A nanobody against bacterial ribosome hibernation promoting factor

The binder covers a surface of ribosome hibernation promoting factor built mostly from beta strands, where nonpolar side chains lie among charged ones. All structures and binding outcomes here come from computer prediction, and none is measured.

Target sequence: MTDSSKKFDQQEYTINIIGKHIEITKPIRDYIEEKITKIEALSTHIIDVRVVLEVQKLNNKVDIIMKFSHFRVNVHAITENMYSAIDKAFERLQRKLRKWKGRIQDHHAKGVSVTEMEVNVLEHAQHEIEEISQEIIDANNESLKEEYELPKVIKKKKRPMKHLTIDEAVMKMELSNDNFMIYRSEEEQALKVIYRRRDGSYGIVSPE

Starting nanobody: EVQLVESGGGLVQAGGSLRLSCVASGITLEDNLLAWYRQPPGNERDWVATIFMSAEIYADSVKGRFTVSRDNAKNTLYLQMNSLEPEDTATYYCWDYEEEIWGQGTLVTVSS

Modelled complex:
């Protein structure tokens, strides 16, 4: 029974603990890191952890953003005691991971399926414009600057769109706490935007 | 370089209207997802509205009062704000989903 992760190298994730109006003392840091270690036991591949602690008057707020290979989990808690806020935030994180454990494992095993969405991007033409402009500069530098405005080249850039079932889309929204998300529906083979409604339900619209 | 520049903010009395503009450069608005957010003084940035192709989605707090729109020819995103209330006071930002870039913000102050 091992377990020493030392034998297999420290895993490749980062931890960033940030204080807003509070000093991040060693006891607080150690407490948070111990909590993160317990999350590792849930058999997920953590990439990045950000913990933000904030104090405003009587409110002690903890935000946790934990990034995994295929999804991101956001939680927060506000209490009158910083250690209690840390406890509640990590408890909420654990509950989300346990609640969605089966779908997280199924989604991970399925892998990432993407379809590119075409967008027009002017920024990528900047490199090509520099090459053309250098040739023009060599020919007649001063006159060309004043008389010609080089047209910006619009390039079509493809953005990968994840193929998700509605269940996977809901899972990702619940884990991330985002207000909306674009995805490609496996059921309908169409672009969708899922968004959170005030009553806790989700709306899904077809942008096309 | 992708840039988003907001304008149109100012002081308005409750019940009034304002139209915010967000001019994009370095990226076109056509087929891109763009959003408006706002940050009330001393508070976190809140989502207001999103436009993507033909879809328009609004936060419940502004639904029916605000309208998001775009003009592809001018590469400009708009937010028409009607029936403004003091709680609408905030710095308003446009945001681009593709590059995850924010504008500099434009301040809207609604006086009672």

Numbering runs sequentially along each chain, not by an antibody scheme. Every edit is in the binder, and each variant is compared with the parent sequence, the best design up to that point.

1. What verdict would you give I to W at position 57 (CDR2) with E to D at position 98 (CDR3)? Prediction: Very unfavourable; binding drops sharply. In the parent, I57 rests against target V193, Y195 and V205, while E98 forms a salt bridge with target R159. The variant has no reliable placement on the target. Tryptophan may crowd its site, or the shorter aspartate may fall short.

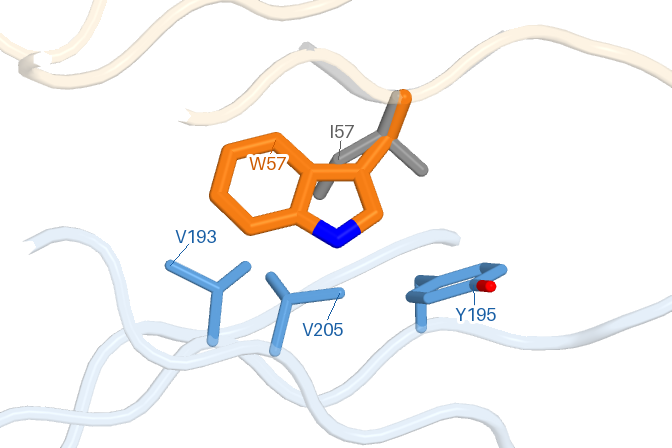
I to W at position 57, overlaid on the parent pose near target V193, Y195 and V205, with the old side chain gray, the new one orange and target residues blue. The close-ups each come from a single predicted structure, whose polar contacts are dashed; the text counts only contacts that most of the models share.

2. Which binds more tightly, the parent sequence or the variant with F to H at position 52 (CDR2)? Prediction: The parent does. F52 sits among target M117, I182, L191, V193 and P207. The variant's pose is uncertain, but a smaller, more polar ring plausibly suits this greasy patch less well.

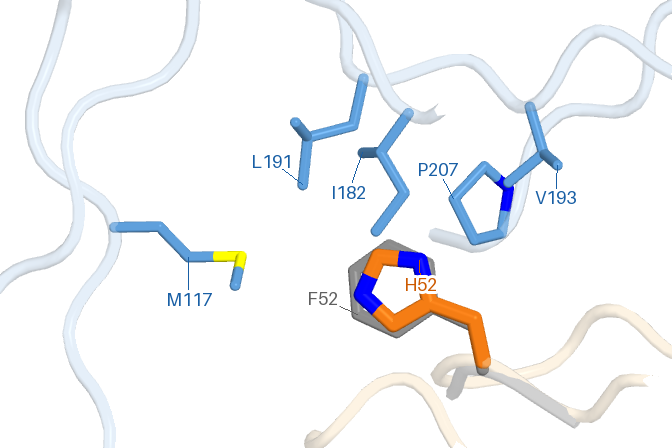
F to H at position 52, overlaid on the parent pose near target M117, I182 and L191.

3. How would you rate T to A at position 28 and A to L at 35 (CDR1), with S to D at 54 (CDR2) and E to P at 98? Prediction: Very harmful, most likely. T28 contacts target N120, A35 grazes target F180, and S54 hydrogen-bonds to the backbone of target P207. Proline cannot keep E98's salt bridge, but with no dependable pose, no single edit can be blamed.

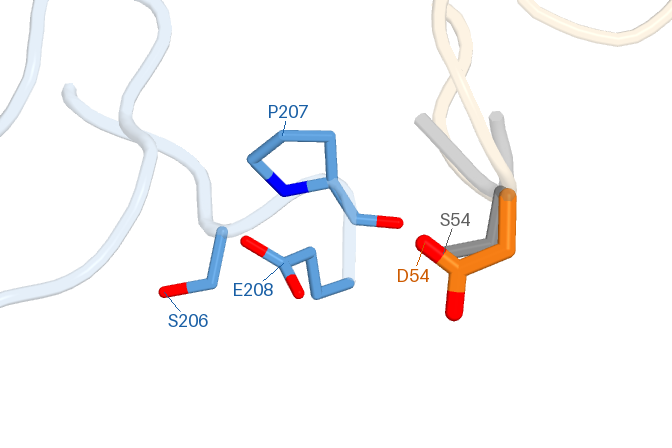
S to D at position 54, overlaid on the parent pose near target S206, P207 and E208.

4. Do M to E at position 53, S to G at 54 and A to I at 55 (CDR2), with Y to F at 97 (CDR3), make the association less stable? Prediction: Yes, much less stable. The parent's CDR2 residues gather around target P207, and Y97 lies against target R159 and I182. The new arrangement is unclear. Glutamate near target E208 could be repelled, though that is only one candidate cause.

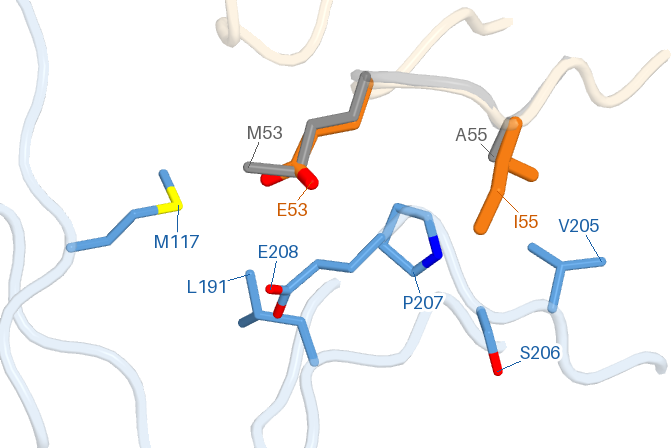
M to E at position 53 and A to I at 55, overlaid on the parent pose near target L191, P207 and E208.

5. What is your verdict on G to T at position 26 (CDR1), S to Y at 54, Y to I at 97 and E to R at 99 (CDR3)? Prediction: Very unfavourable; binding falls steeply. G26 makes a backbone hydrogen bond with target L122, and E99 pairs with target K157. No trustworthy pose emerges. Reversing that charge could turn attraction into repulsion, although the other edits may also contribute.

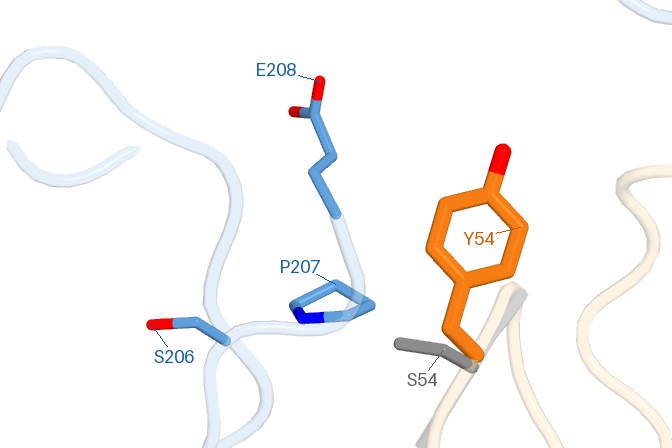
S to Y at position 54, overlaid on the parent pose near target S206, P207 and E208.

6. Compare the parent sequence with F to Y at position 52 plus S to Y at 54: which binds more tightly? Prediction: The parent does. One edit adds a hydroxyl in the nonpolar patch, and the other puts a large ring where serine bonds to target P207. The variant's contacts are unresolved, and the two effects cannot be separated.

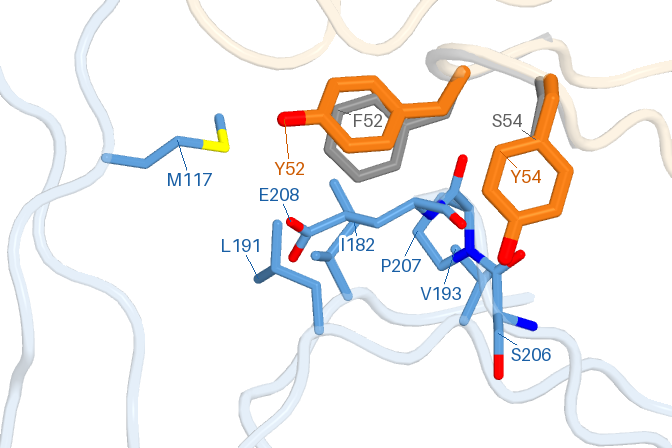
F to Y at position 52 and S to Y at 54, overlaid on the parent pose near target I182, L191 and P207.

7. How would you rate S to W at position 54 alone? Prediction: Very harmful, most likely. The variant finds no convincing position on the target. A broad, rigid indole may disturb the backbone pairing between this residue and target P207.

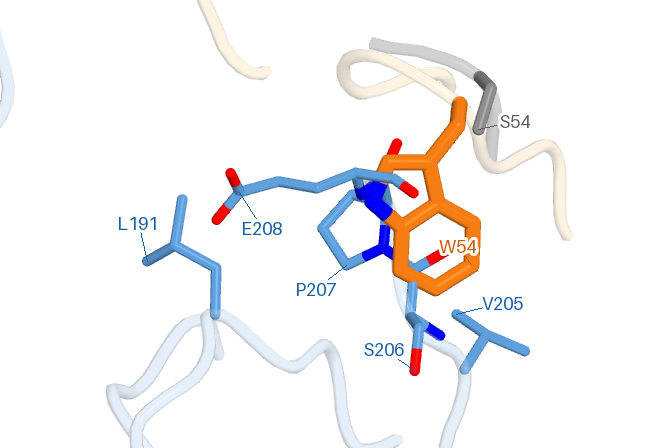
S to W at position 54, overlaid on the parent pose near target V205, P207 and E208.

8. Does I to A at position 57 make the association less stable? Prediction: Yes, it does. The new pose is doubtful, but a lone methyl group probably cannot fill the space isoleucine occupies against target V193, Y195 and V205.

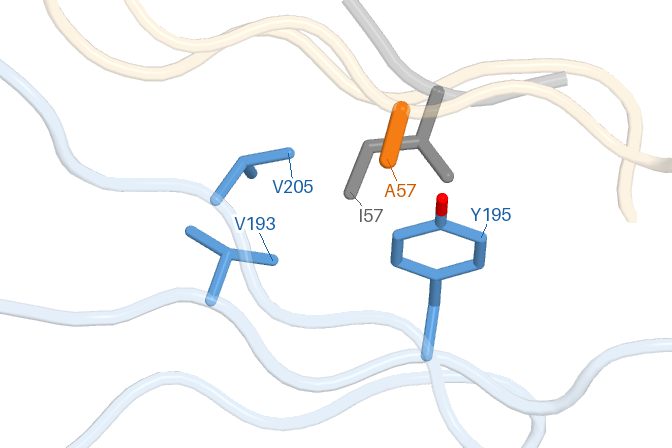
I to A at position 57, with target V193, Y195 and V205.

9. What verdict would you give F to L at position 52? Prediction: Unfavourable; binding goes down. Leucine stays nonpolar, yet gives no well-defined complex. Together with the histidine result, this suggests that the patch around target I182 and L191 prefers a broad, largely nonpolar ring.

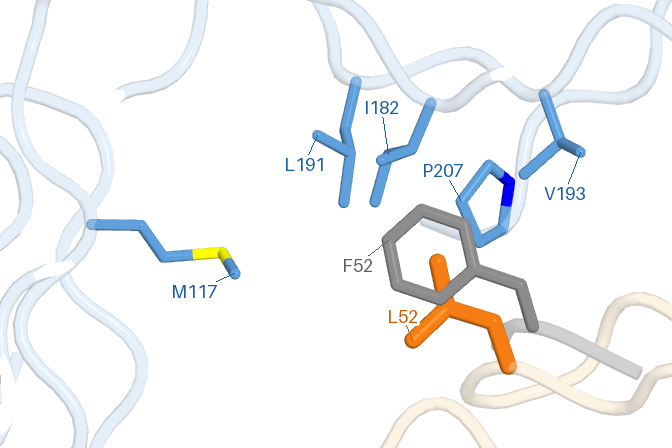
F to L at position 52, with target M117, I182, L191, V193 and P207.

10. Which binds more tightly, the parent sequence or the variant with T to S at position 28, S to Y at 54, A to V at 55 and Y to L at 97? Prediction: The parent does. These edits reshape side chains facing target N120, P207, R159 and I182, and leave the pose uncertain. Losing the Y97 ring may matter, but that is not tested separately.

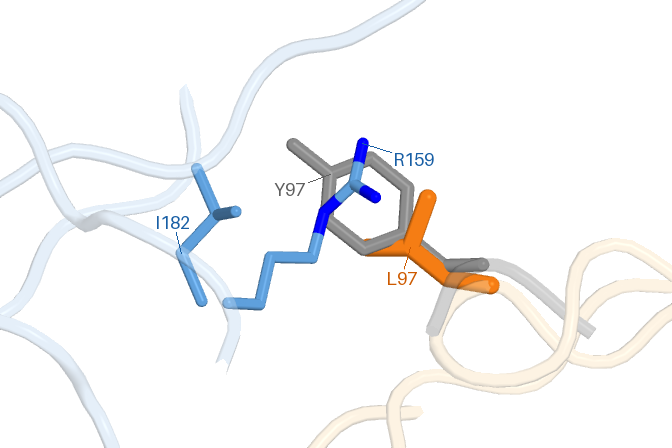
Y to L at position 97, with target R159 and I182.

11. How would you rate I to V at position 27 (CDR1), F to M at 52, M to W at 53 and I to E at 57? Prediction: Very harmful, most likely. I27 only brushes target N120 and L122, whereas the other residues make nonpolar contacts. No credible pose is found. Removing the ring at 52 and placing a charge against target V193 and V205 are both plausible costs.

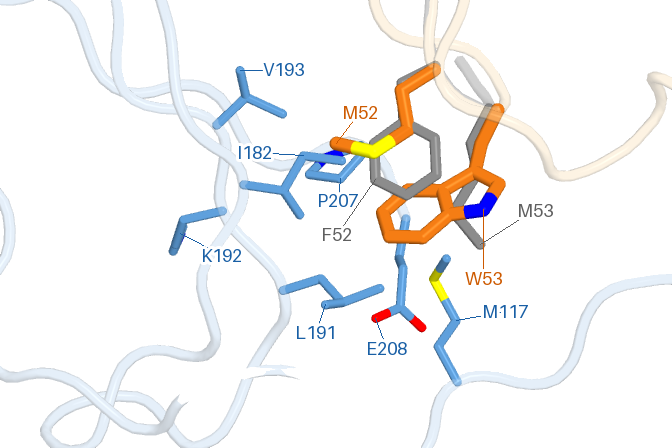
F to M at position 52 and M to W at 53, overlaid on the parent pose near target I182, L191 and P207.

12. Does M to Q at position 53 make the association less stable? Prediction: Yes, stability falls. M53 leans on target L191 and P207. Glutamine's placement is unsettled, but its neutral amide may give up nonpolar contact without gaining a strong partner.

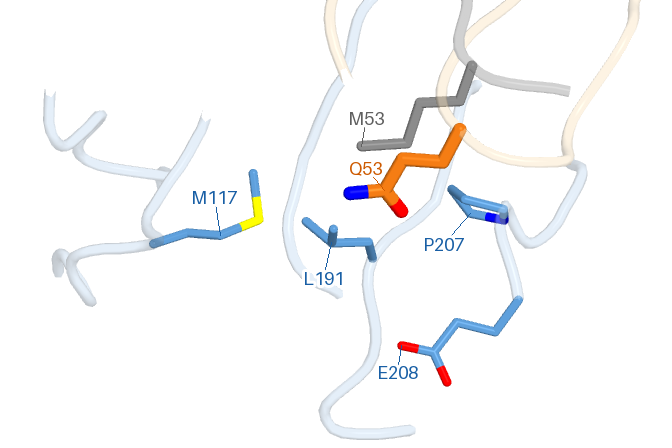
M to Q at position 53, with target M117, L191, P207 and E208.

13. What is your verdict on T to Y at position 28? Prediction: Very unfavourable; binding goes far down. Threonine fits against target N120. Tyrosine may be too bulky beside that strand, though the variant yields no firm pose to confirm it.

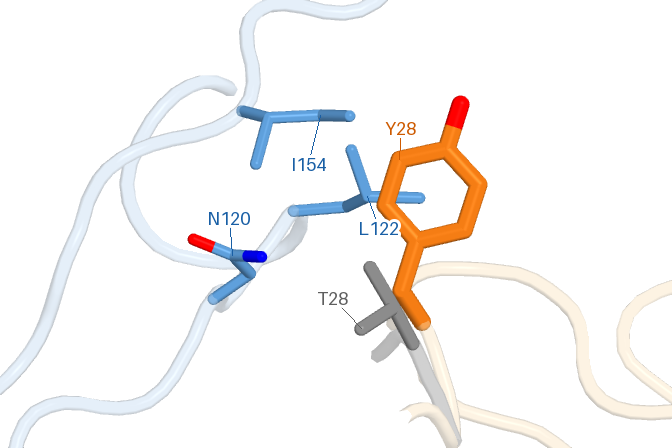
T to Y at position 28, overlaid on the parent pose near target N120, L122 and I154.

14. Compare the parent sequence with M to R at position 53: which binds more tightly? Prediction: The variant does. Arginine keeps methionine's contact with target P207, gives up L191 and forms a salt bridge with target E208. That bridge, which glutamine cannot make, probably explains the gain. Elsewhere, I57 picks up target F180, F52 and I57 leave target V193, and G26 loses its hydrogen bond. This variant becomes the parent sequence.

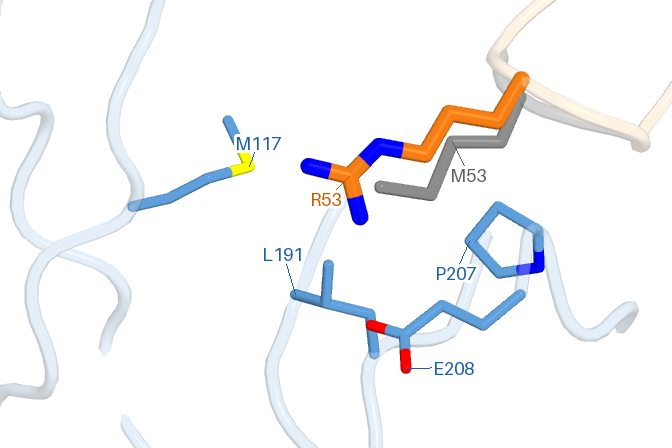
M to R at position 53, with target M117, L191, P207 and E208.

15. How would you rate N to E at position 32 (CDR1) with E to F at 98? Prediction: Beneficial, most likely. N32 has no steady target contact, but E32 forms a salt bridge with target R159. F98 trades E98's bridge to R159 and contact with V119 for packing against target M117, R159, M161 and I182. Binder E99 also pairs with R159, D60 pairs with target R197, and Y97 shifts from R159 to target F180. The edits may complement each other, one supplying the charge the other removes. Both are carried forward.

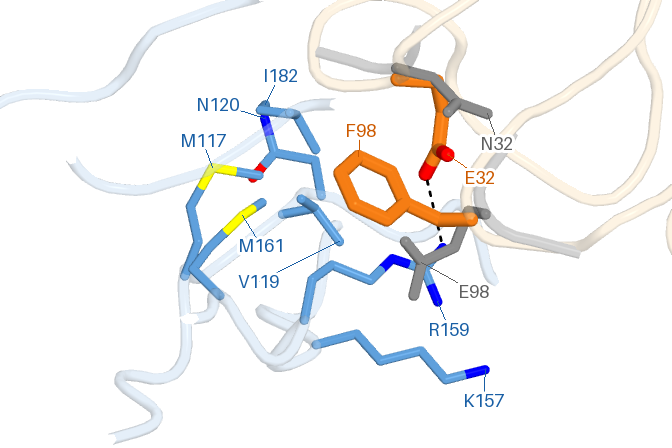
E to F at position 98 and N to E at 32, with target M117, R159, M161 and I182.

16. Does S to R at position 54 make the association less stable? Prediction: No, stability is about the same. Arginine loses serine's additional hydrogen bond to target P207 but keeps the backbone-to-backbone one. A flexible side chain may be accommodated more easily than tryptophan. The parent sequence is retained.

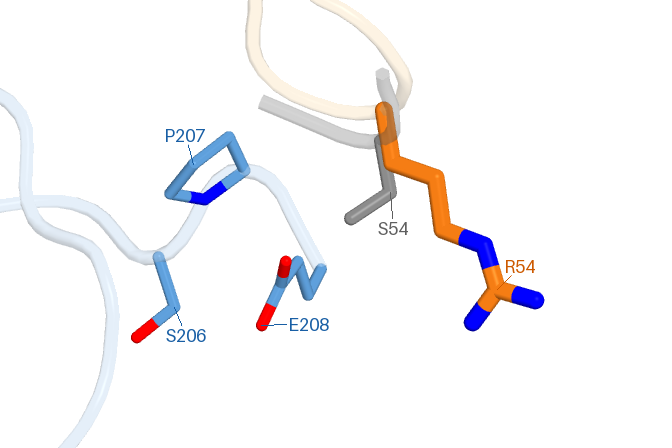
S to R at position 54, with target S206, P207 and E208.

17. What verdict would you give T to A at position 28, S to T at 54, Y to D at 97 and F to D at 98? Prediction: Very unfavourable; binding drops sharply. The parent's Y97 and F98 together cover target F180, I182, M117 and M161. The variant cannot be placed reliably. Swapping both rings for short acids is a likely cause, though the edits at 28 and 54 may contribute.

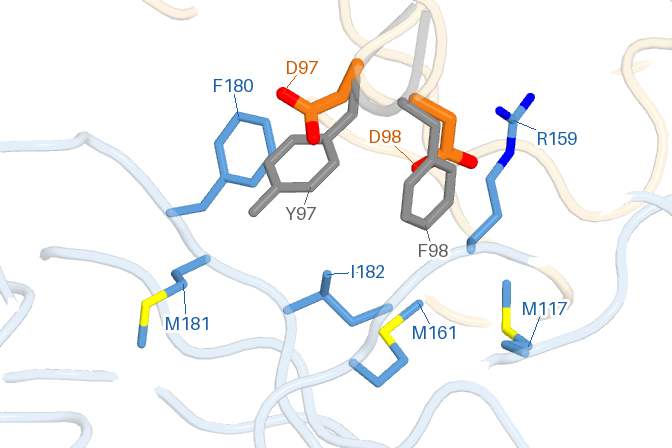
F to D at position 98 and Y to D at 97, overlaid on the parent pose near target M161, F180 and I182.

18. Which binds more tightly, the parent sequence or the variant with T to D at position 28, L to I at 33 (CDR1), F to Y at 52 and S to R at 54? Prediction: The variant does. Where T28 simply touches target N120, D28 hydrogen-bonds to it, including backbone to backbone, and reaches L122. I33 keeps target I182 but leaves F180, Y52 exchanges target M117 for M161, and R54 retains the backbone bond to P207. Binder I27 gains target V119 and V121, and Y97 bonds to the backbone of I182, while F98 loses M117 and I182. Closer CDR1 pairing may help, but no edit can be credited alone. All are kept.

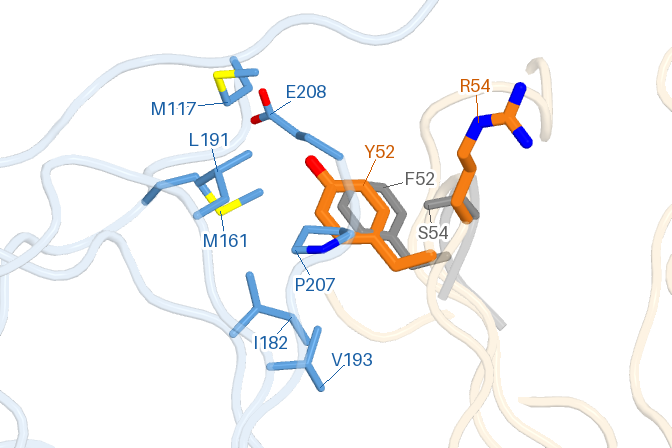
F to Y at position 52 and S to R at 54, with target M161, I182, L191 and P207.

Variant 18 is the best design overall. It combines the edits of variants 14, 15 and 18, has a confidently modelled interface, and is predicted to bind far better than the starting nanobody.

Final sequence: EVQLVESGGGLVQAGGSLRLSCVASGIDLEDEILAWYRQPPGNERDWVATIYRRAEIYADSVKGRFTVSRDNAKNTLYLQMNSLEPEDTATYYCWDYFEEIWGQGTLVTVSS

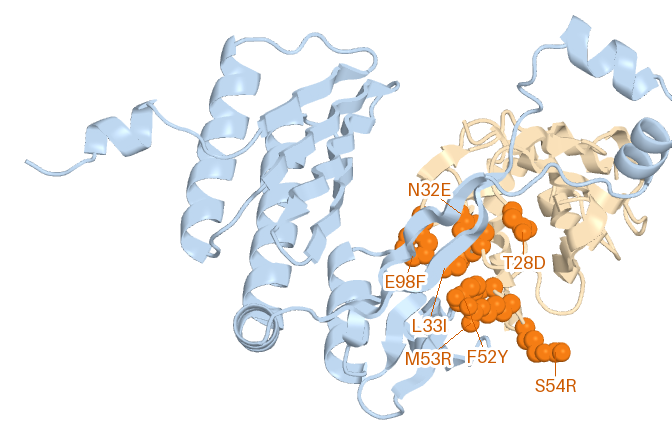
The final complex, with the target pale blue, the binder pale orange and side chains that differ from the start as orange spheres.

The predictions favor nonpolar cover for the target's M161, F180, I182, L191, Y195, V205 and P207. That means phenylalanine or tyrosine at binder position 52, isoleucine at 57 and, in the best design, rings at 97 and 98, supported by W47 and W95. Around this core they favor complementary charges: arginine at 53 for target E208, and glutamates at 32 and 99 for target R159 and K157. Backbone hydrogen bonds secure the edges, from binder positions 26 and 28 to target L122 and N120, and from 54, as serine or arginine, to P207.

The predictions disfavor tyrosine at 28, tryptophan at 54, histidine or leucine at 52, glutamine at 53 and alanine at 57. Acids at 53, 57 or 97 and arginine at 99 also look risky, but they appear only alongside other edits, so that evidence is weaker.